The target is the PTS system lactose/cellobiose-specific IIB subunit from Erysipelotrichaceae.

Target sequence: MKALIICQFAITSKNMITKVIQYAREHGNDISVECASVSEIAELPFENYQAVLLAPQVRNYLKNVTEKCAPLHIPVNSIDVVAYGLQDPEKVLNQIKKMLNHPL

Starting nanobody, numbered sequentially along the chain: QVQLQESGGGLVQAGGSLRLSCAASGRINSNYLMGWFRQAPGTEREFVAAIWGLDDSTYYADSVKGRFTISIDKAKNTVYLQMNSLKPEDTAVYYCAAFNLDPDKPLYKYWGQGTQVTVSS

Predicted structure:
């Protein structure tokens, strides 16, 4: 399973993404996470992902990304701002897993 | 660098009210998520409430919704937690927190030293 996190700059969420990947591996979850910038939205291959999340700072793009992903049946949401601020890999992973269990 | 100082904790009877204050030193801007966490003995620190300076959006744990209200006085650099209808389960050390969500900067987390709230039955 592959998730995409969209953030202001391609590296903005890198430390959180590293923590989520490590936490998932330690708990037997087969989930990979990639990062992209809002500047790449028009060219992103959304069909390669099973869930798309926006960092809280770019949640104003939620409508745009949802419109692109809806025909592909890919769920889109913003990362919970408190989980993001805490950089809590368990809470972020649980959000991703919830999205994967309730696809559009 | 941000330093946070809580005040307003104390002992209160169930059904009562308290107002916590968190004064921030240093420069706080709209990129900060400010909030409150609490920890009872033998438990993990849990989220209570937060307010984001960017758009004044507020966030509450389900256990406190409708009873607690977070607010900010930007001129005083102070965040408040109004706690109404207090229950013994609300007994904890309450910590103020500030998270810098500026995408141009490393995410820094700042914590206060905590203030004790005790709700007696």
């Amino acid at each position: 399973m592959k998730a995409l996190i969209i953030c202001q700059f391609a590296i903005t969420s890198k430390n959180m993404i590293t923590k989520v990947i490590q936490y998932a591996r330690e708990h037997g979850n087969d989930i990979s996470v990639e990062c992209a910038s809002v500047s790449e939205i028009a060219e992103l291959p959304f069909e390669n992902y099973q869930a798309v999340l926006l960092a809280p700072q770019v949640r104003n793009y939620l409508k745009n990304v949802t419109e692109k992903c809806a025909p592909l049946h890919i769920p889109v949401n913003s990362i919970d701002v408190v989980a993001y601020g805490l950089q809590d890999p368990e809470k972020v992973l649980n959000q991703i897993k919830k999205m994967l269990n309730h696809p559009l | 660098q941000v330093q946070l100082q809580e005040s307003g904790g104390g002992l209160v009877q169930a059904g009562g009210s308290l107002r916590l204050s968190c004064a921030a030193s240093g420069r706080i801007n709209s990129n900060y998520l400010m909030g409150w966490f609490r920890q009872a003995p033998g438990t993990e620190r849990e989220f209570v409430a937060a307010i984001w300076g960017l758009d004044d959006s507020t966030y509450y744990a389900d256990s406190v919704k409708g009873r607690f209200t977070i607010s900010i006085d930007k001129a005083k650099n102070t965040v408040y937690l109004q706690m109404n209808s207090l229950k013994p389960e609300d007994t904890a050390v309450y910590y103020c927190a500030a998270f810098n969500l500026d995408p141009d900067k490393p995410l820094y987390k700042y914590w206060g030293q905590g203030t004790q709230v005790t709700v007696s039955s």

All structures and binding effects described here are computed, not measured.

## Trial 1: A50, S57, Y59 and L107

The binder receives A50->G, S57->F and Y59->F in CDR2, and L107->I in CDR3. A50 grazes target V82, S57 and Y59 hydrogen-bond to target R59, Y59 also touches target V81, and L107 lies against target Y84, G85 and Q87.

The variant is predicted to bind far more weakly. The phenylalanines touch target R59 and V81 but form no hydrogen bonds, G50 and I107 lose target V82 and G85 respectively, and binder W52 leaves target P56 and R59. Stripping polar partners from the arginine may contribute, though no mutation is isolated.

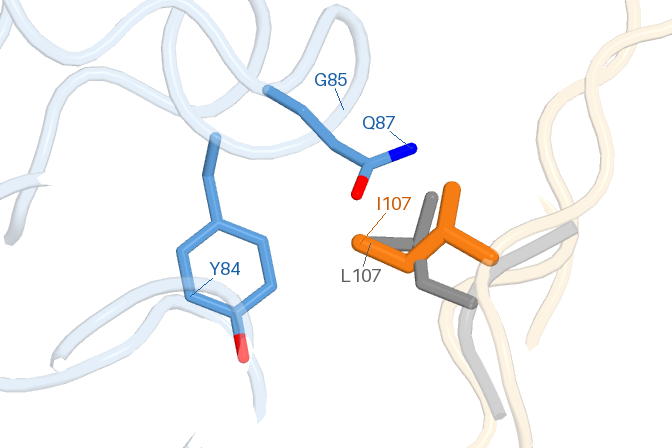
L107->I beside target Y84, G85 and Q87, with the old side chain gray, the new one orange and target residues blue. Each close-up shows one of several predicted models, with close polar atoms joined by dashes; some don't hold up in repeat predictions, and the text doesn't count them.

## Trial 2: L107

L107->V shortens the CDR3 side chain that rests on target Y84, G85 and Q87.

This mutation is predicted to be advantageous, and the variant becomes the running best. V107 keeps the same partners, so its contacts do not explain the gain. A compact, beta-branched residue may help the loop settle against the target.

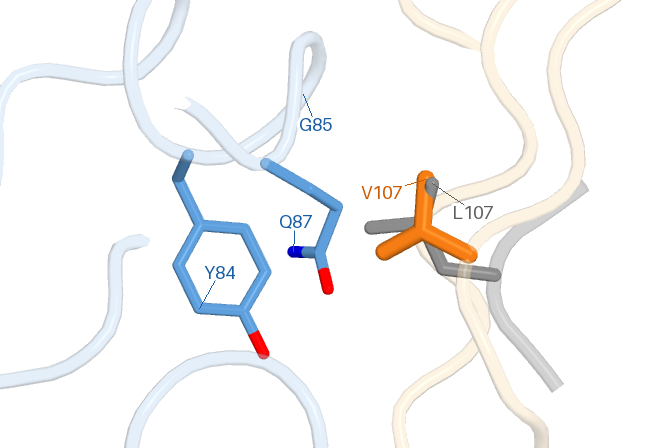
L107->V with target Y84, G85 and Q87.

## Trial 3: L33

L33->Y replaces the CDR1 leucine that sits against target V81 and V82 in the running best.

The result is far inferior by the score, and no reliable binding arrangement emerges. Leucine offers the valines a moderately sized nonpolar partner, whereas a rigid ring with a hydroxyl is probably hard to fit here.

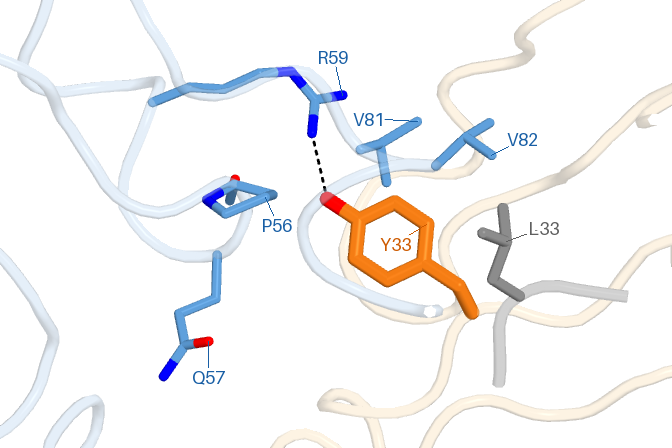
L33->Y amid target P56, Q57, R59, V81 and V82.

## Trial 4: L33, D55, P103 and K109

This trial combines L33->I, D55->N, P103->G and K109->I. Binder L33 touches the target valines, and D55 in CDR2 forms a salt bridge with target R59. In CDR3, P103 meets target Q8 and Q57 and makes a backbone hydrogen bond to T12, while K109 contacts target L86 and hydrogen-bonds to its backbone.

Much weaker binding is predicted, and the complex cannot be modelled with confidence. Asparagine removes a charge, glycine loosens the loop, and isoleucine cannot replace lysine's hydrogen bond. Any of these could matter.

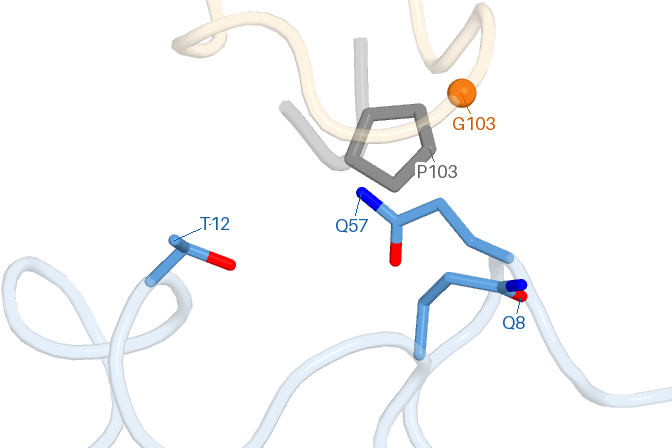
P103->G near target Q8, T12 and Q57.

## Trial 5: L33, A50 and Y59

L33->I, A50->G and Y59->D alter the binder residues around target V81 and V82. L33 and Y59 touch both valines, A50 brushes V82, and Y59 also hydrogen-bonds to target R59.

Together they are predicted to be severely damaging, leaving the binder's position uncertain. Aspartate could in principle pair with the arginine, but the set removes nonpolar surface and puts a charge beside the valines, a likely poor exchange.

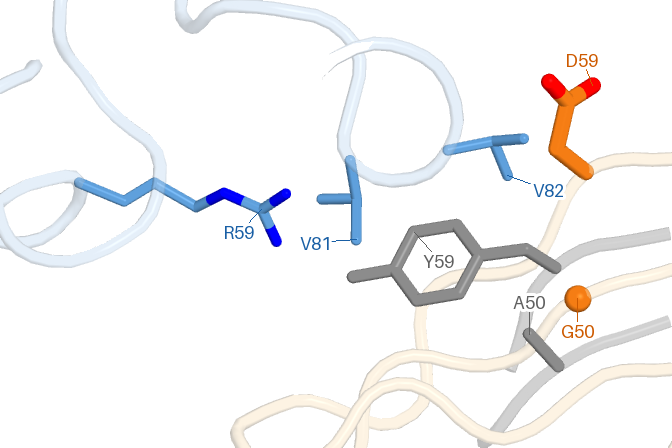
Y59->D and A50->G with target R59, V81 and V82.

## Trial 6: L33, F99, D104 and K109

Here the mutations are L33->T, F99->L, D104->E and K109->R. Binder L33 covers the target valines. In CDR3, F99 lies on target G85 and L86, D104 touches target F9, and K109 holds target L86 and its backbone.

By the score this variant is far inferior, and it has no dependable pose. The mutations at 104 and 109 preserve charge, so a smaller, more polar residue at 33 is one suspect, but the effects cannot be separated.

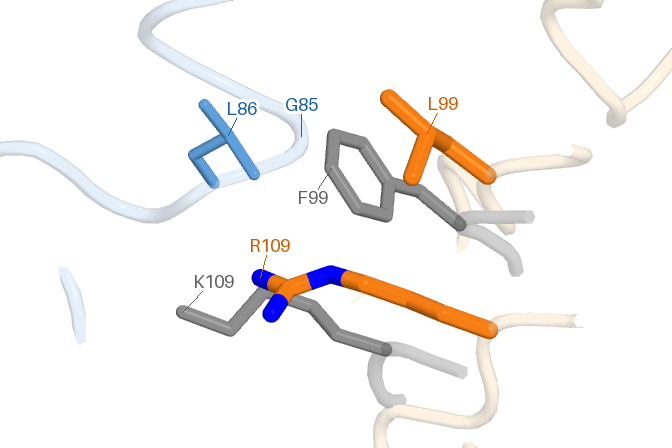
F99->L and K109->R next to target G85 and L86.

## Trial 7: K105

K105->Y changes a CDR3 residue that has no lasting contact with the target.

The mutation is predicted to be tolerated, scoring about the same, and is not kept. Y105 makes no stable contact either, which probably explains why trading a charge for a ring matters so little.

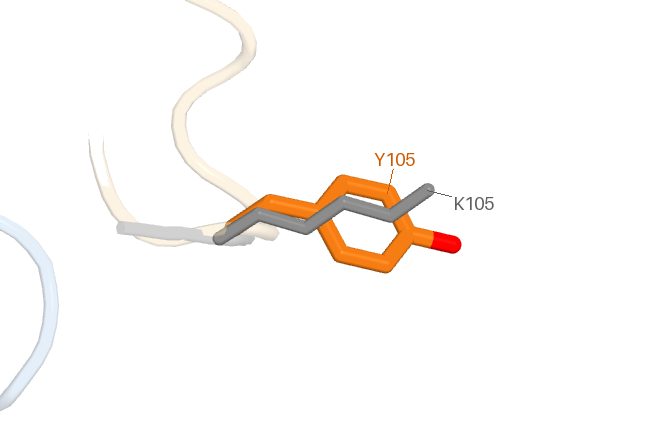
K105->Y, with no target residue close enough to be drawn.

## Trial 8: L33, D55 and F99

L33->Y now accompanies D55->Y and F99->M. The original binder residues respectively touch target V81 and V82, pair with target R59, and rest on target G85 and L86.

The combination is predicted to bind much more weakly and yields no trustworthy complex. L33->Y was already very damaging alone and could account for this, so the trial reveals little about the other mutations.

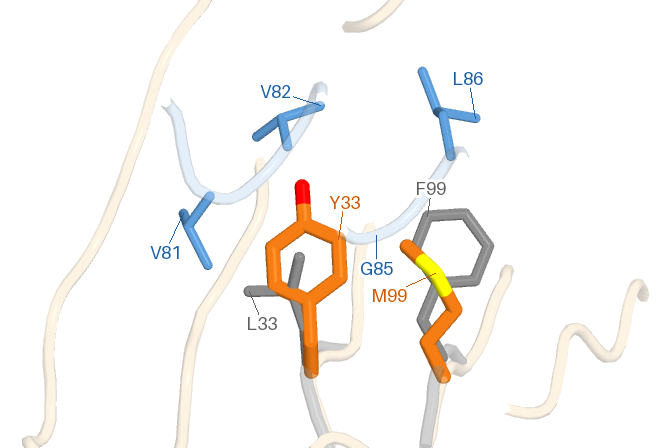
L33->Y and F99->M, laid onto the earlier design's pose, with target V81, V82, G85 and L86.

## Trial 9: F99

F99->Y adds a hydroxyl to the binder ring lying on target G85 and L86.

This small addition is predicted to be highly damaging. Y99 retains both partners, but binder K109 loses its hydrogen bond and its contact with target L86, and framework W111 also loses L86. The hydroxyl may be unwelcome in this largely nonpolar spot, displacing its neighbours.

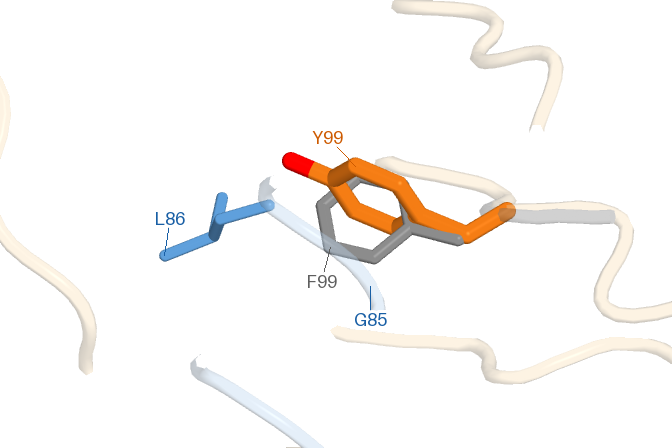
F99->Y against target G85 and L86.

## Trial 10: D55, S57 and F99

D55->G and S57->G remove binder side chains that form a salt bridge and a hydrogen bond with target R59, while F99->W enlarges the ring over target G85 and L86.

The variant is far inferior by the score, and its docking is unresolved. Lost polar partners, a more flexible CDR2 and crowding at 99 are all plausible causes.

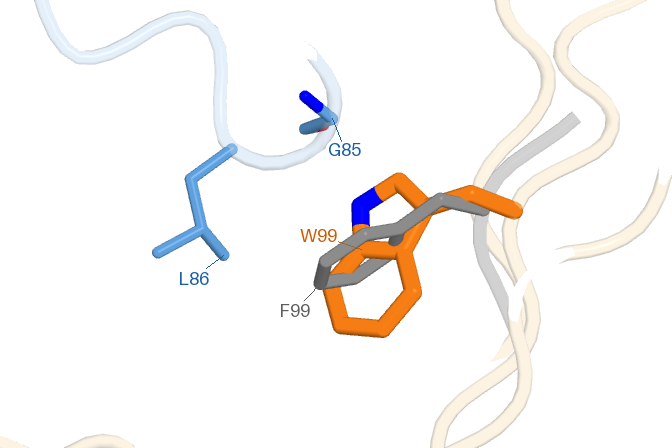
F99->W by target G85 and L86.

## Trial 11: Y59

Y59->I replaces the binder tyrosine that hydrogen-bonds to target R59 and touches target V81 and V82.

Predicted binding is essentially unchanged, and the running best stands. I59 keeps only the contact with target V81. The tyrosine's hydrogen bond thus appears dispensable, perhaps because binder D55 and S57 remain available to the arginine.

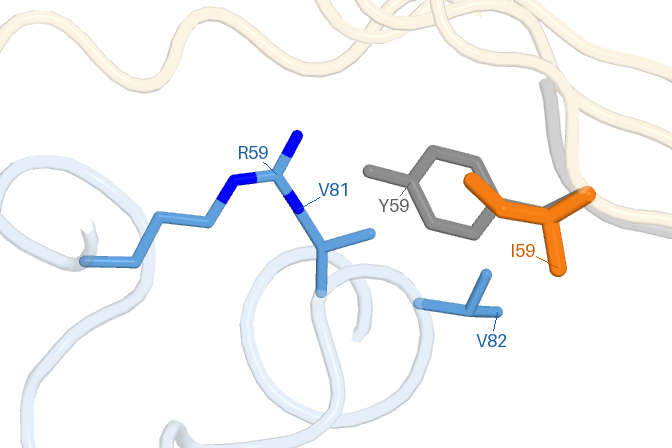
Y59->I with target R59, V81 and V82.

## Trial 12: W52, F99 and D104

The binder takes W52->Y in CDR2, with F99->I and D104->R in CDR3. W52 spans target P56, Q57, R59 and V81, F99 covers target G85 and L86, and D104 meets target F9.

This design is predicted to bind more tightly and becomes the running best, carrying all three mutations forward. Y52 keeps its partners except target Q57, I99 touches only target G85, and R104 stays on target F9, now joined by binder P103. Binder V107 loses target Y84, and W111 loses target L86. Arginine often lies favorably against aromatic rings, and smaller residues at 52 and 99 may ease the fit, but the credit cannot be divided.

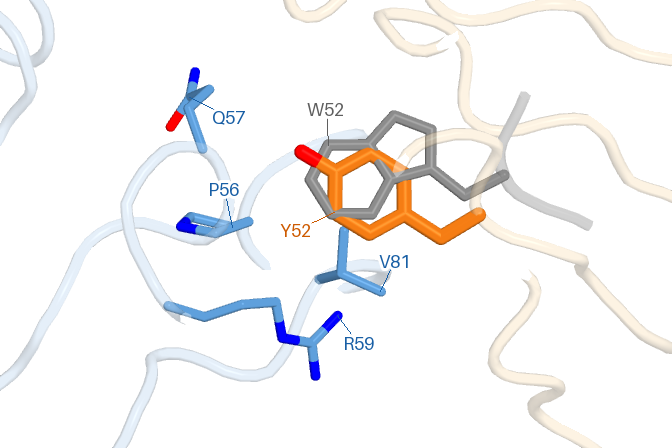
W52->Y among target P56, Q57, R59 and V81.

## Trial 13: N31, T58, K105 and K109

N31->S in CDR1, T58->L in CDR2 and K105->Y in CDR3 change residues without persistent target contacts. With them comes K109->Q, at a lysine that now touches target L86 without hydrogen-bonding to it.

The set is superior by the score, and all four mutations enter the running best. Q109 hydrogen-bonds to the backbone of target G85, binder V107 regains target Y84, and the other mutated residues still make no stable contact. Glutamine's neutral amide suits a backbone partner and may explain the gain, although it is not tested alone.

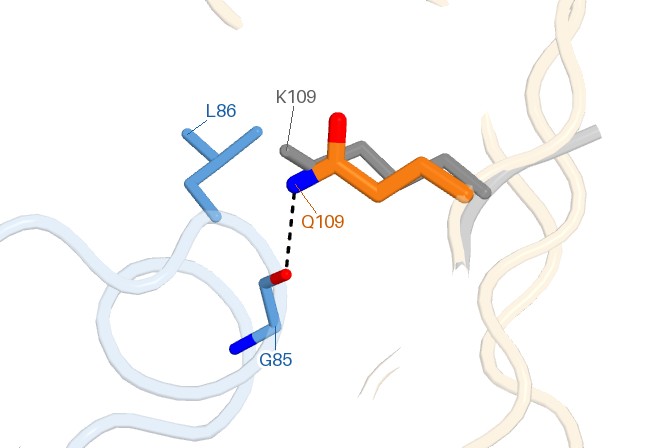
K109->Q beside target G85 and L86.

## Trial 14: L54, D55, Y59 and L101

L54->M, D55->E and Y59->L in CDR2 join L101->V in CDR3. Binder L54 touches target Q57, D55 and Y59 engage target R59, and Y59 also meets target V81. L101 rests on target Y84 and makes a backbone hydrogen bond to target Q57.

These mutations are predicted to be very damaging. V101 preserves its contacts, but M54 and E55 disengage and L59 only skims the target valines. The loss probably arises in CDR2, where glutamate keeps aspartate's charge yet forms no salt bridge.

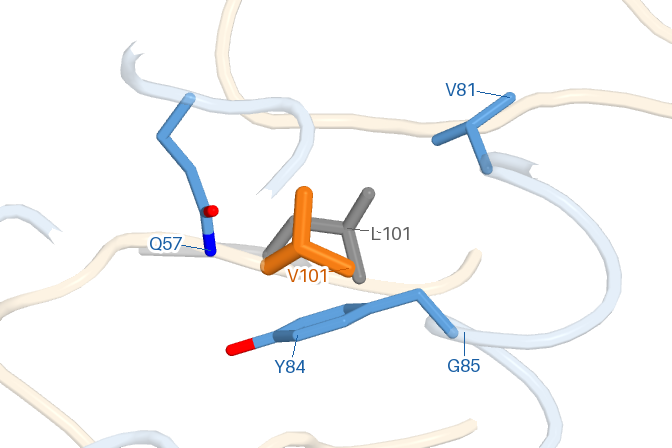
L101->V with target Q57, V81, Y84 and G85.

## Trial 15: Y52, L54, I99 and P103

This trial introduces Y52->F, L54->F, I99->R and P103->A. Binder Y52 contacts target P56, R59 and V81, L54 target Q57, and I99 target G85. P103 touches target Q8, F9 and Q57 and hydrogen-bonds through the backbone to T12.

The variant is predicted to bind far more weakly, with no convincing placement on the target. A long, charged residue at 99 and the loss of proline's rigidity are reasonable but unproven explanations.

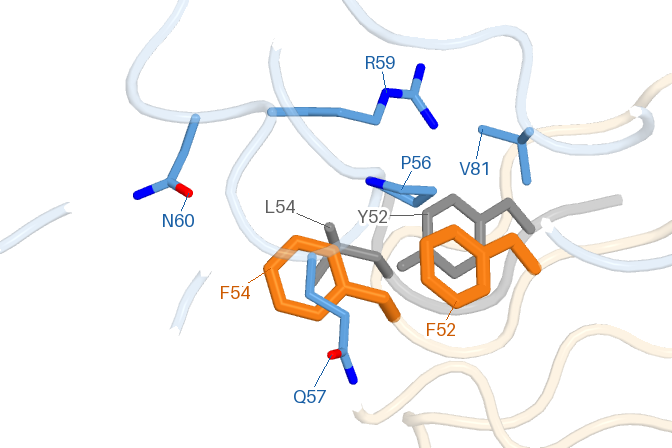
Y52->F and L54->F near target P56, Q57, R59, N60 and V81.

## Trial 16: Y32, G53, V107 and Y108

The mutations are Y32->F in CDR1, G53->L in CDR2, and V107->I and Y108->K in CDR3. Of the original residues, only V107 consistently touches the target, at Y84, G85 and Q87.

The set is predicted to be tolerated, with little net change, and is not adopted. I107 keeps target Y84 and Q87 but loses G85, and the others remain out of steady contact. Isoleucine, beta-branched like valine, seems acceptable here, which suggests it was not the main problem in trial 1.

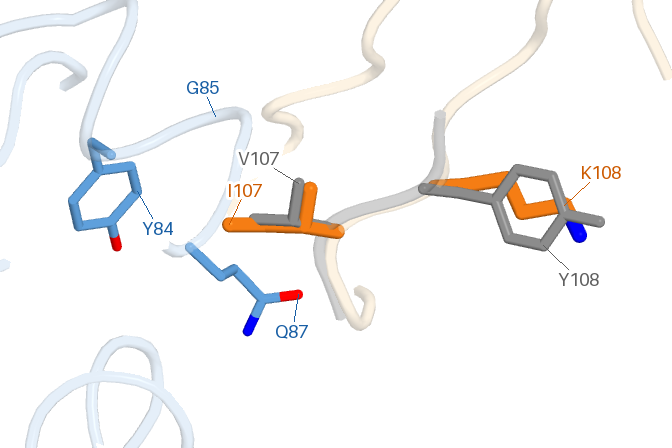
V107->I and Y108->K with target Y84, G85 and Q87.

## What the target wants

The overall best comes from trial 13 and carries N31->S, W52->Y, T58->L, F99->I, D104->R, K105->Y, L107->V and K109->Q. It is predicted to bind far more tightly than the starting nanobody, with a confidently modelled interface.

Final sequence: QVQLQESGGGLVQAGGSLRLSCAASGRINSSYLMGWFRQAPGTEREFVAAIYGLDDSLYYADSVKGRFTISIDKAKNTVYLQMNSLKPEDTAVYYCAAINLDPRYPVYQYWGQGTQVTVSS

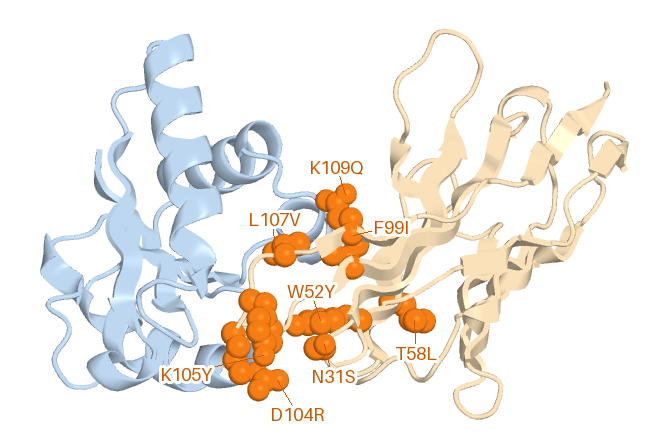
The final complex, with the target pale blue, the binder pale orange and side chains that differ from the start as orange spheres.

The predictions favor nonpolar cover for the target's helical V81, V82 and L86, supplied by binder L33 and framework F37, F47 and W111. Around target R59, they favor aromatic Y52, the short acid D55 and the hydroxyl of S57, although none is tested alone. Binder position 59 accepts tyrosine or isoleucine against target V81.

In CDR3, the favored design puts compact, branched I99 and V107 by target G85, with Q109 bonding to its backbone. Binder L101 and P103 make backbone hydrogen bonds to target Q57 and T12, and R104 lies against target F9.

The clearest things to avoid are tyrosines at binder positions 33 and 99, each predicted to be very damaging alone. Every combination that changes L33, D55, S57 or P103 also scores poorly, so the predictions favor keeping these residues and leave more freedom at positions without target contact, such as 105.